Q: How does this minibinder sit on its target, an insect profilin?

Target: MTVFFLLQVSKEELAKLVQGFEKQDILTSSGVTLAGNRYIYLSGTDRVIRAKLGKVGVHCMKTTQAVVVSLYEDPIQPQQAASVVEKLGDYLITCGY

Starting design: QSPGIYYVPFYILSIKNGKISYFKSYAEIKDDDKERRTKLLEIDDDEDTEEMLEAAKKALKKL

The two are predicted to dock like this:
């Protein structure tokens, strides 16, 4: 199920996520909704958003043209997901993505 | 879970021509190796995403 969730992310969900990097209030009050699942907002900066719903953690990083997202659960630790997502995001930014 | 090897799924989302463009893949992490090494596992059924795969792969190899 988690493997296919991004095929159903709506443009509205993605737009709200992108706005949430600048305006955290959007996400702290309504959560992070992806493919109809509402994840509870945990933390964020202008480039990174973390959330969770039950056993599933979410790590998002905004780049110049994209958003890198990982949905992970045990045995993956939050810091491992963060490392992967943020190194990928840093590289994309370097390349103009 | 398999001891020593994990896969971290990731997705790269963008909007092109009013449509969401998706790219998905995995990074491989070895837990029983004290060397913290991230290996990009490239799983791609779509040739249109090949440039994005290459970009992501380069980022992970610099670790």

A: The structures and the binding effects all come from computer models, with nothing measured. The binder's first strand pairs with a target strand, its Y11 and L13 making backbone hydrogen bonds to target V69 and V67. Binder V8 and F10 meet target V84 and L88 on a neighboring helix, while the binder's own helix lies against target L88, Y91 and Y97. Binder I20 and Y22 reach the target's N-terminal region.

Q: Does swapping the binder's I12 for leucine, I12L, damage binding?

A: It doesn't; predicted binding is stable. This first-strand side chain trades target L92 for V68 as the pose shifts, and binder I15 loses target L14. Either hydrophobic shape seems acceptable here. The starting sequence remains the working design, the one a variant must beat.

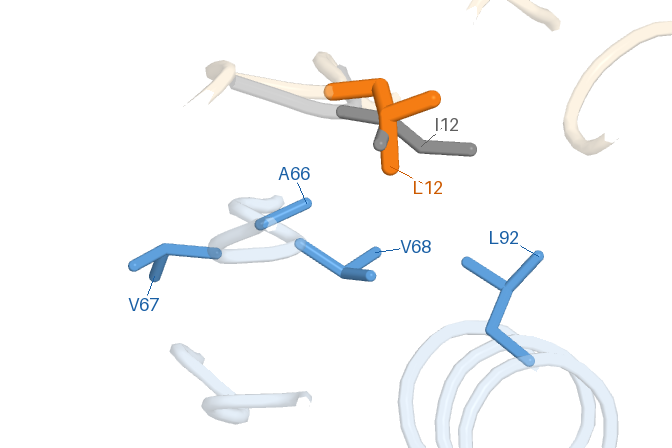
I12L beside target A66, V67, V68 and L92, with the old side chain gray, the new one orange and target residues blue. These views use one predicted model apiece and draw its polar contacts as dashes; the discussion ignores those that don't recur across predictions.

Q: Would A55N give me a better binder?

A: No, an equivalent one in the model. The helix alanine rests on target Y91, while asparagine only grazes Y91, L92, C95 and Y97. A polar amide probably has little to offer that largely hydrophobic patch, and the swap isn't kept.

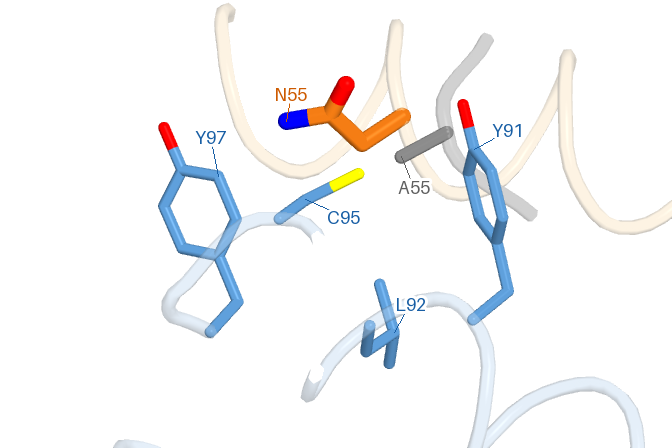
A55N with target Y91, L92, C95 and Y97.

Q: Does D33G affect how the binder binds?

A: It seems to: predicted binding improves, and D33G enters the working design. Neither residue at this loop position holds a target contact. Elsewhere, binder Q1 gains a hydrogen bond to target Q80 and binder V8 reaches target A81, but both also appear with I12L, so the contacts don't explain the gain.

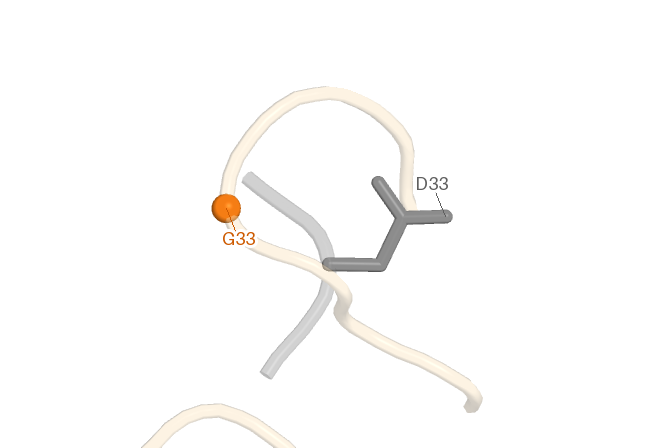
D33G, with no target residue near enough to draw.

Q: With V8T, does the binder become less sticky?

A: Yes, it is predicted to be less sticky, so valine stays. On the first strand, valine nestles among target I76, A81 and V84, whereas threonine only brushes I76 and V84. The two are similar in shape, suggesting that a hydroxyl in place of a methyl suits this greasy pocket poorly.

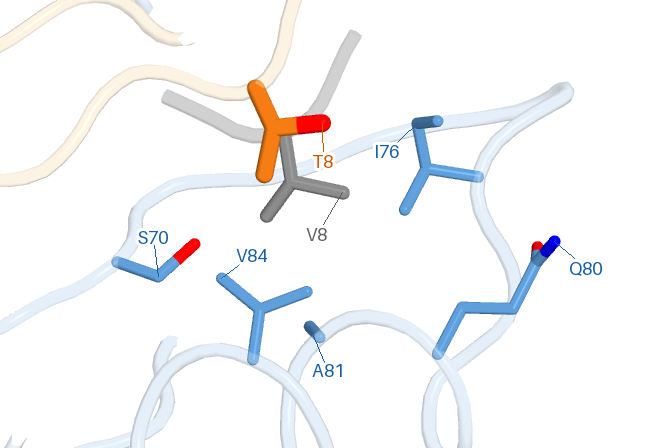
V8T with target S70, I76, Q80, A81 and V84.

Q: Does L13R/Y22L/A27S damage binding?

A: It does; predicted binding suffers badly, and the variant is dropped. The binder takes a different pose. Arginine loses L13's contact with target L14 and its backbone pairing with V67. On the second strand, leucine lacks Y22's hydrogen bond to the target V9 backbone, and serine leaves target V84. No swap can be blamed separately.

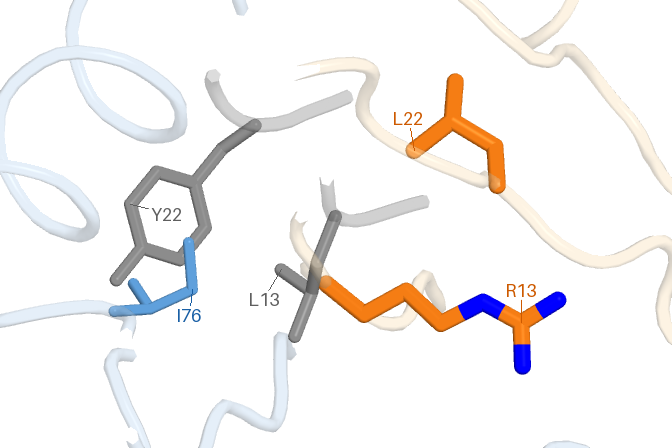
L13R and Y22L with target I76, the old binder laid onto the new pose.

Q: Would ordering I15M get me a better binder?

A: No, the prediction is a tie, so isoleucine stays. This loop position moves from target L14 to K11, apparently exchanging one modest contact for another.

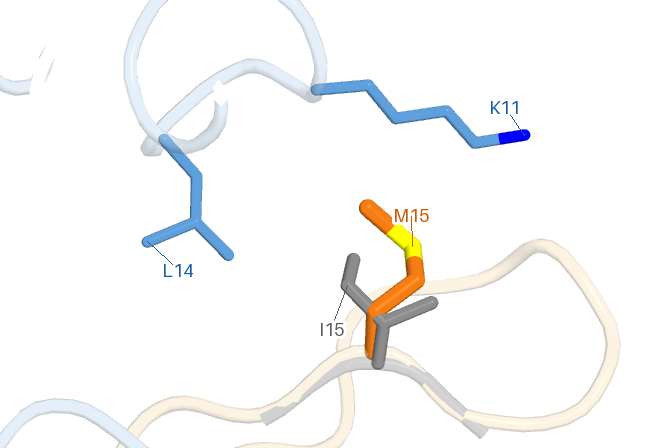
I15M with target K11 and L14.

Q: Does V8Q/F10Y/K24Q affect binding?

A: It seems to: predicted binding weakens sharply, and none is kept. Q8 hydrogen-bonds to target S70 and still touches I76, but gives up A81 and V84. Y10 leaves target L88 for S70 and V84, and Q24 finds target F5, where lysine had no steady partner. Making two hydrophobic strand positions more polar may be the cost, though the swaps aren't separated.

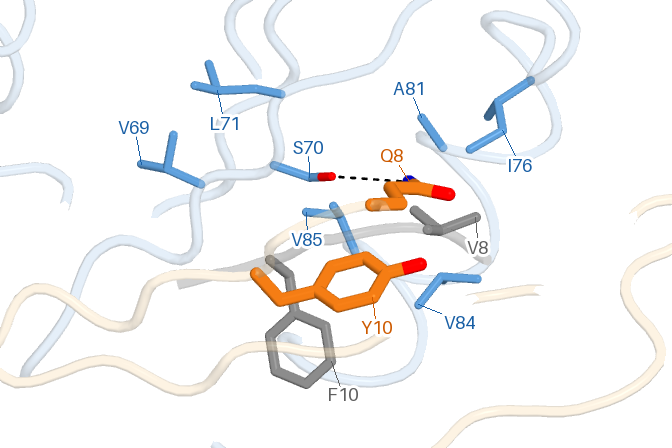
V8Q and F10Y with target V69, S70, L71, I76, A81, V84 and V85.

Q: With Y11L/S25A/A55I, does the binder become less sticky?

A: No, it is predicted to be much stickier, and all three join the working design. L11 keeps the backbone pairing with target V69 and meets L6 and L14, where tyrosine met L7. I55 settles against target Y91, L92, C95 and Y97, a patch that alanine hardly reaches in the preceding design. Position 25 has no steady contact either way. The pose shifts too, bringing binder K16 to target Q65. Better hydrophobic fit is a plausible reason, but the credit belongs to the group.

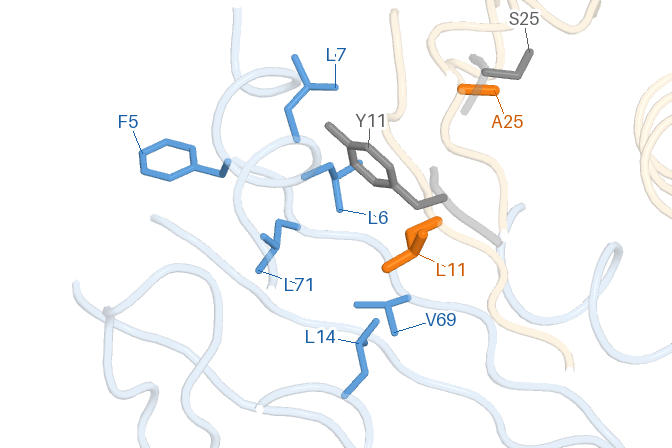
Y11L and S25A with target F5, L6, L7, L14, V69 and L71.

Q: Does Q1R damage binding?

A: It does; predicted binding suffers heavily, so glutamine stays. At the binder's N-terminus, glutamine only skims target Q77 and Q80, and arginine has no steady contact. Binder L63 also loses target S83, but such small changes don't account for so large a drop.

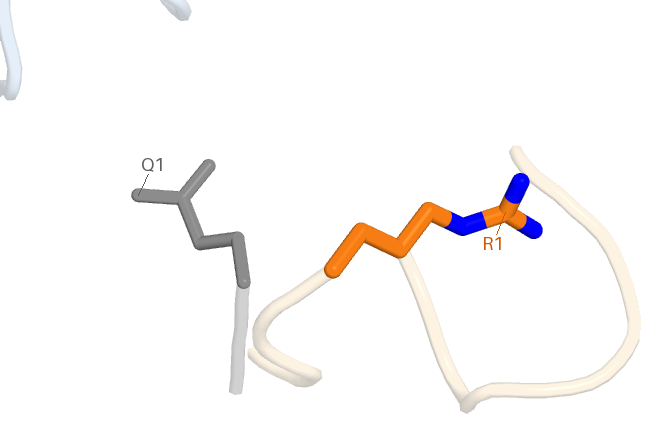
Q1R, the old binder laid onto the new pose, with no target residue near enough to draw.

Q: Would I15L give me a better binder than I have now?

A: No, a worse one by prediction, and it isn't kept. Leucine preserves isoleucine's contact and backbone hydrogen bond with target Q65 and adds V18, while binder A27 loses target V84. The local contacts offer no clear reason for the decline.

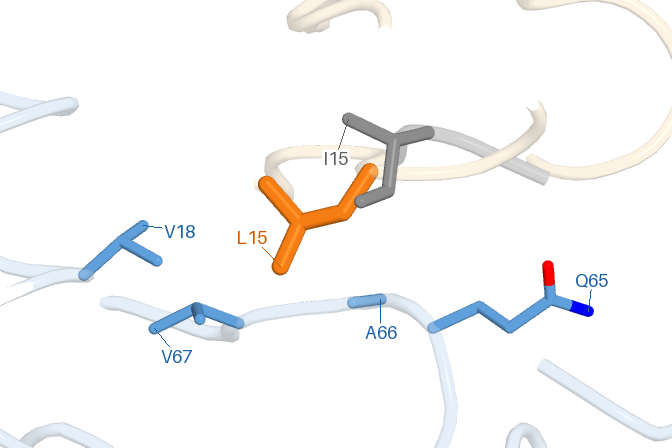
I15L with target V18, Q65, A66 and V67.

Q: Does F10M/L11Y/Y26I affect binding?

A: It seems to: predicted binding weakens greatly, and the variant is set aside. M10 keeps target L88 and adds V68, V84 and V85. Y11 still pairs with target V69 but turns from L6 and L14 toward F4, F5 and L7, and position 26 moves from target V3 to F4. Binder I15 loses its backbone bond to target Q65. The new contacts may not repay the disturbed ones, though the culprit is unclear.

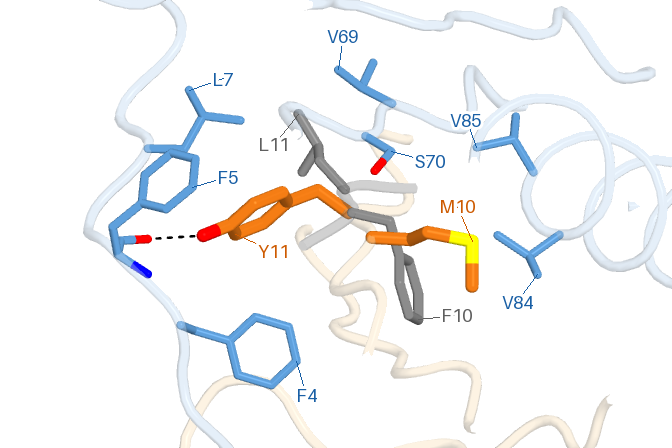
L11Y and F10M with target F4, F5, L7, V69, S70, V84 and V85.

Q: With Q1S/Y26N/A59P, does the binder become less sticky?

A: Yes, far less in the prediction, so it is dropped. No reliable pose emerges, leaving the new contacts unknown. In the working design, Q1 is marginal, Y26 touches target V3, and A59 sits against target K87, L88 and Y91. Proline lacks the backbone NH that a helix uses, which makes it a suspect without isolating it.

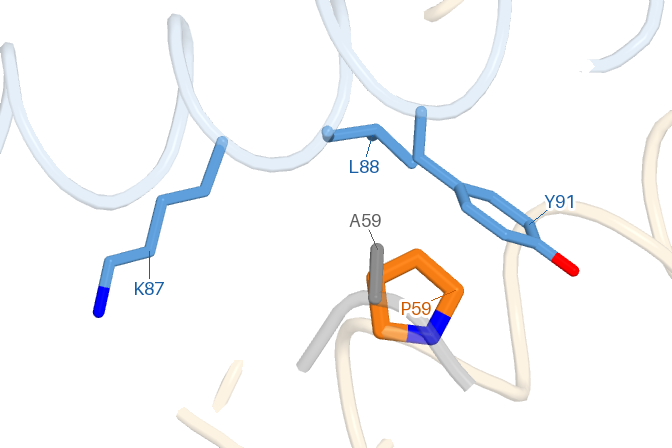
A59P with target K87, L88 and Y91.

Q: Does Y26F/M52Y/A59Y damage binding?

A: It does; predicted binding suffers badly, and the working design stands. F26 meets target F5 instead of V3. Y52 keeps target Y97 and adds A66 and a hydrogen bond to the Q65 backbone, while Y59 has the same partners as alanine. Binder K16 loses target Q65 and Y97. Two bulky rings on the helix might unsettle the fit, but the swaps can't be judged separately.

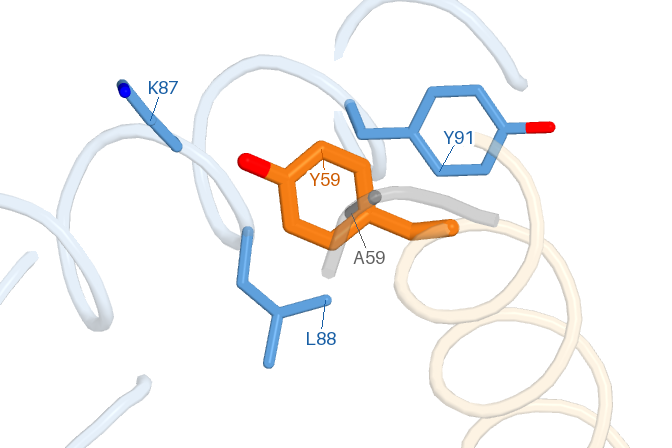
A59Y with target K87, L88 and Y91.

Q: Would ordering M52Q get me a better binder?

A: No, a much worse one is predicted, so methionine stays. It lies against target Y97, and with glutamine the model finds no trustworthy pose. The side chains are similar in length, so the ring of Y97 may favor methionine's nonpolar, sulfur-containing chain over an amide.

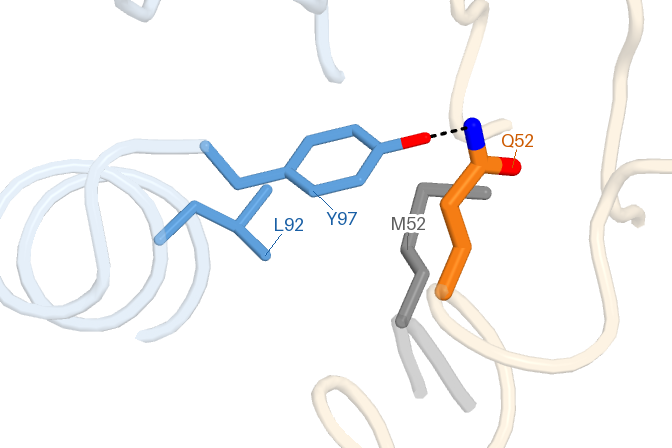
M52Q with target L92 and Y97.

Q: Does A59F affect binding?

A: It seems to: predicted binding weakens sharply, and alanine stays. Phenylalanine touches the same target K87, L88 and Y91, but over on the first strand, binder V8 loses target I76 and A81, and binder Y6 loses Q80. Despite some new contacts, the ring probably wedges the binder out of its seat, which would fit the tyrosine variant too.

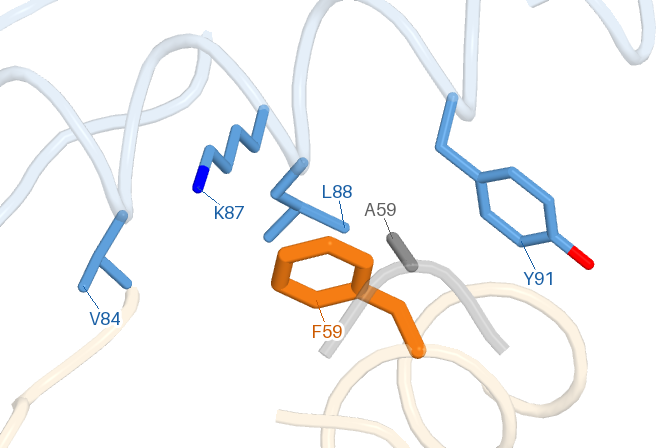
A59F with target V84, K87, L88 and Y91.

Q: With A27M, does the binder become less sticky?

A: Yes, it is predicted to be far less sticky, and the swap is rejected. The second-strand alanine touches target V84, while methionine finds no steady partner. Binder Y6 also loses target I76 and Q80, and binder V8 loses A81. The longer chain may simply not fit.

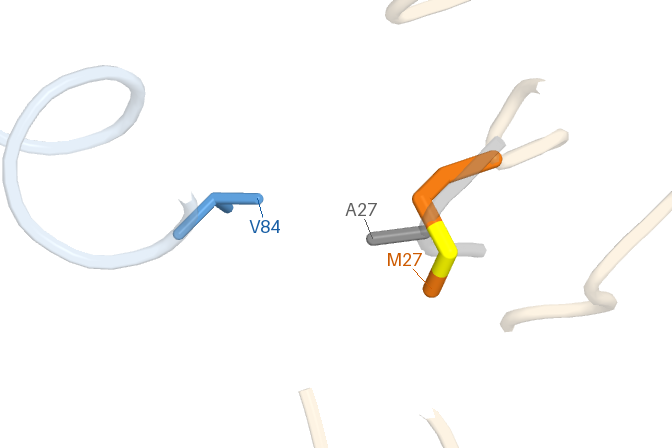
A27M with target V84.

Q: Does V8I/L13K/A56T damage binding?

A: It does; predicted binding suffers severely, so none is carried forward. I8 holds target I76 and V84 but loses Q80 and A81. K13 keeps target L14 and the V67 pairing, yet brings a charge to a hydrophobic spot. Position 56, in the helix, only grazes target L88 either way. Poorer fit at 8 and charge at 13 are both plausible causes.

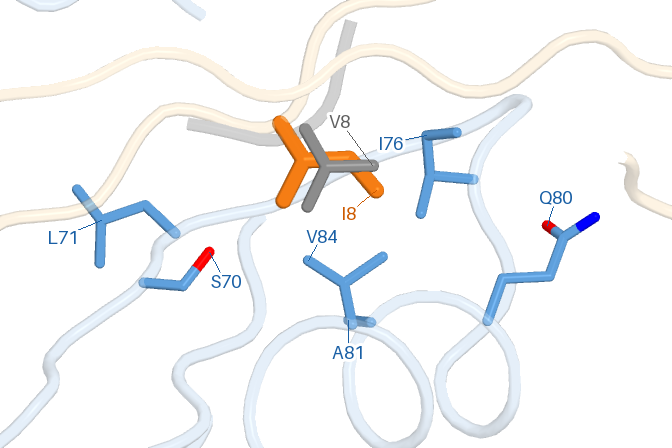
V8I with target S70, L71, I76, Q80, A81 and V84.

Q: Would F10M alone give me a better binder?

A: No, a far worse one by prediction, so phenylalanine stays. Methionine keeps target L88 and adds V68, but binder I12 loses target V68 and L92, and binder R36 comes close to the like-charged target K87. The rigid ring may help seat its neighbors, and this swap could suffice to explain the drop with F10M/L11Y/Y26I.

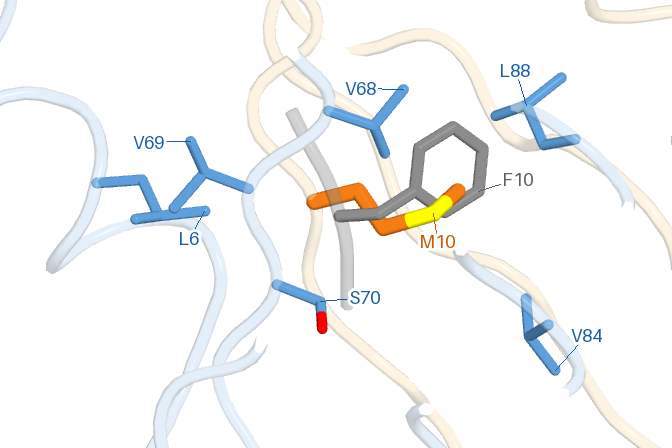
F10M with target L6, V68, V69, S70, V84 and L88.

Q: Which design comes out best overall?

A: The one carrying Y11L/S25A/D33G/A55I, which is predicted to bind far better than the start, with a confidently modelled interface.

Final design: QSPGIYYVPFLILSIKNGKISYFKAYAEIKDDGKERRTKLLEIDDDEDTEEMLEIAKKALKKL

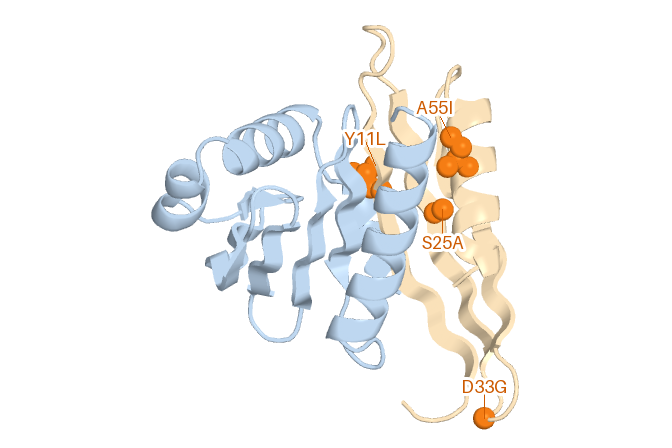
The whole final complex, target pale blue and binder pale orange, with side chains that differ from the start as orange spheres.

Q: What does this target want from a binder?

A: The predictions favor a strand that pairs with target V67 and V69 and carries well-fitted hydrophobic side chains. That means valine at binder position 8 for target I76, A81 and V84, phenylalanine at 10 for L88, and isoleucine or leucine at 12 near V68 and L92. Leucines at 11 and 13 cover target L6 and L14, though neither is tested alone.

On the binder's helix, they favor methionine at 52 against target Y97 and, as part of a group of swaps, isoleucine at 55 for Y91, L92, C95 and Y97. Small alanines suit 59 and the second strand's 27.

They disfavor polar side chains at 8 and 52, methionine at 10, bulk at 27 and 59, and possibly positive charge at 13. They also favor G33 over aspartate, Q1 over arginine and I15 over leucine, for reasons the contacts leave open. Above all, they argue against gaining a local contact at the expense of the neighbors' fit.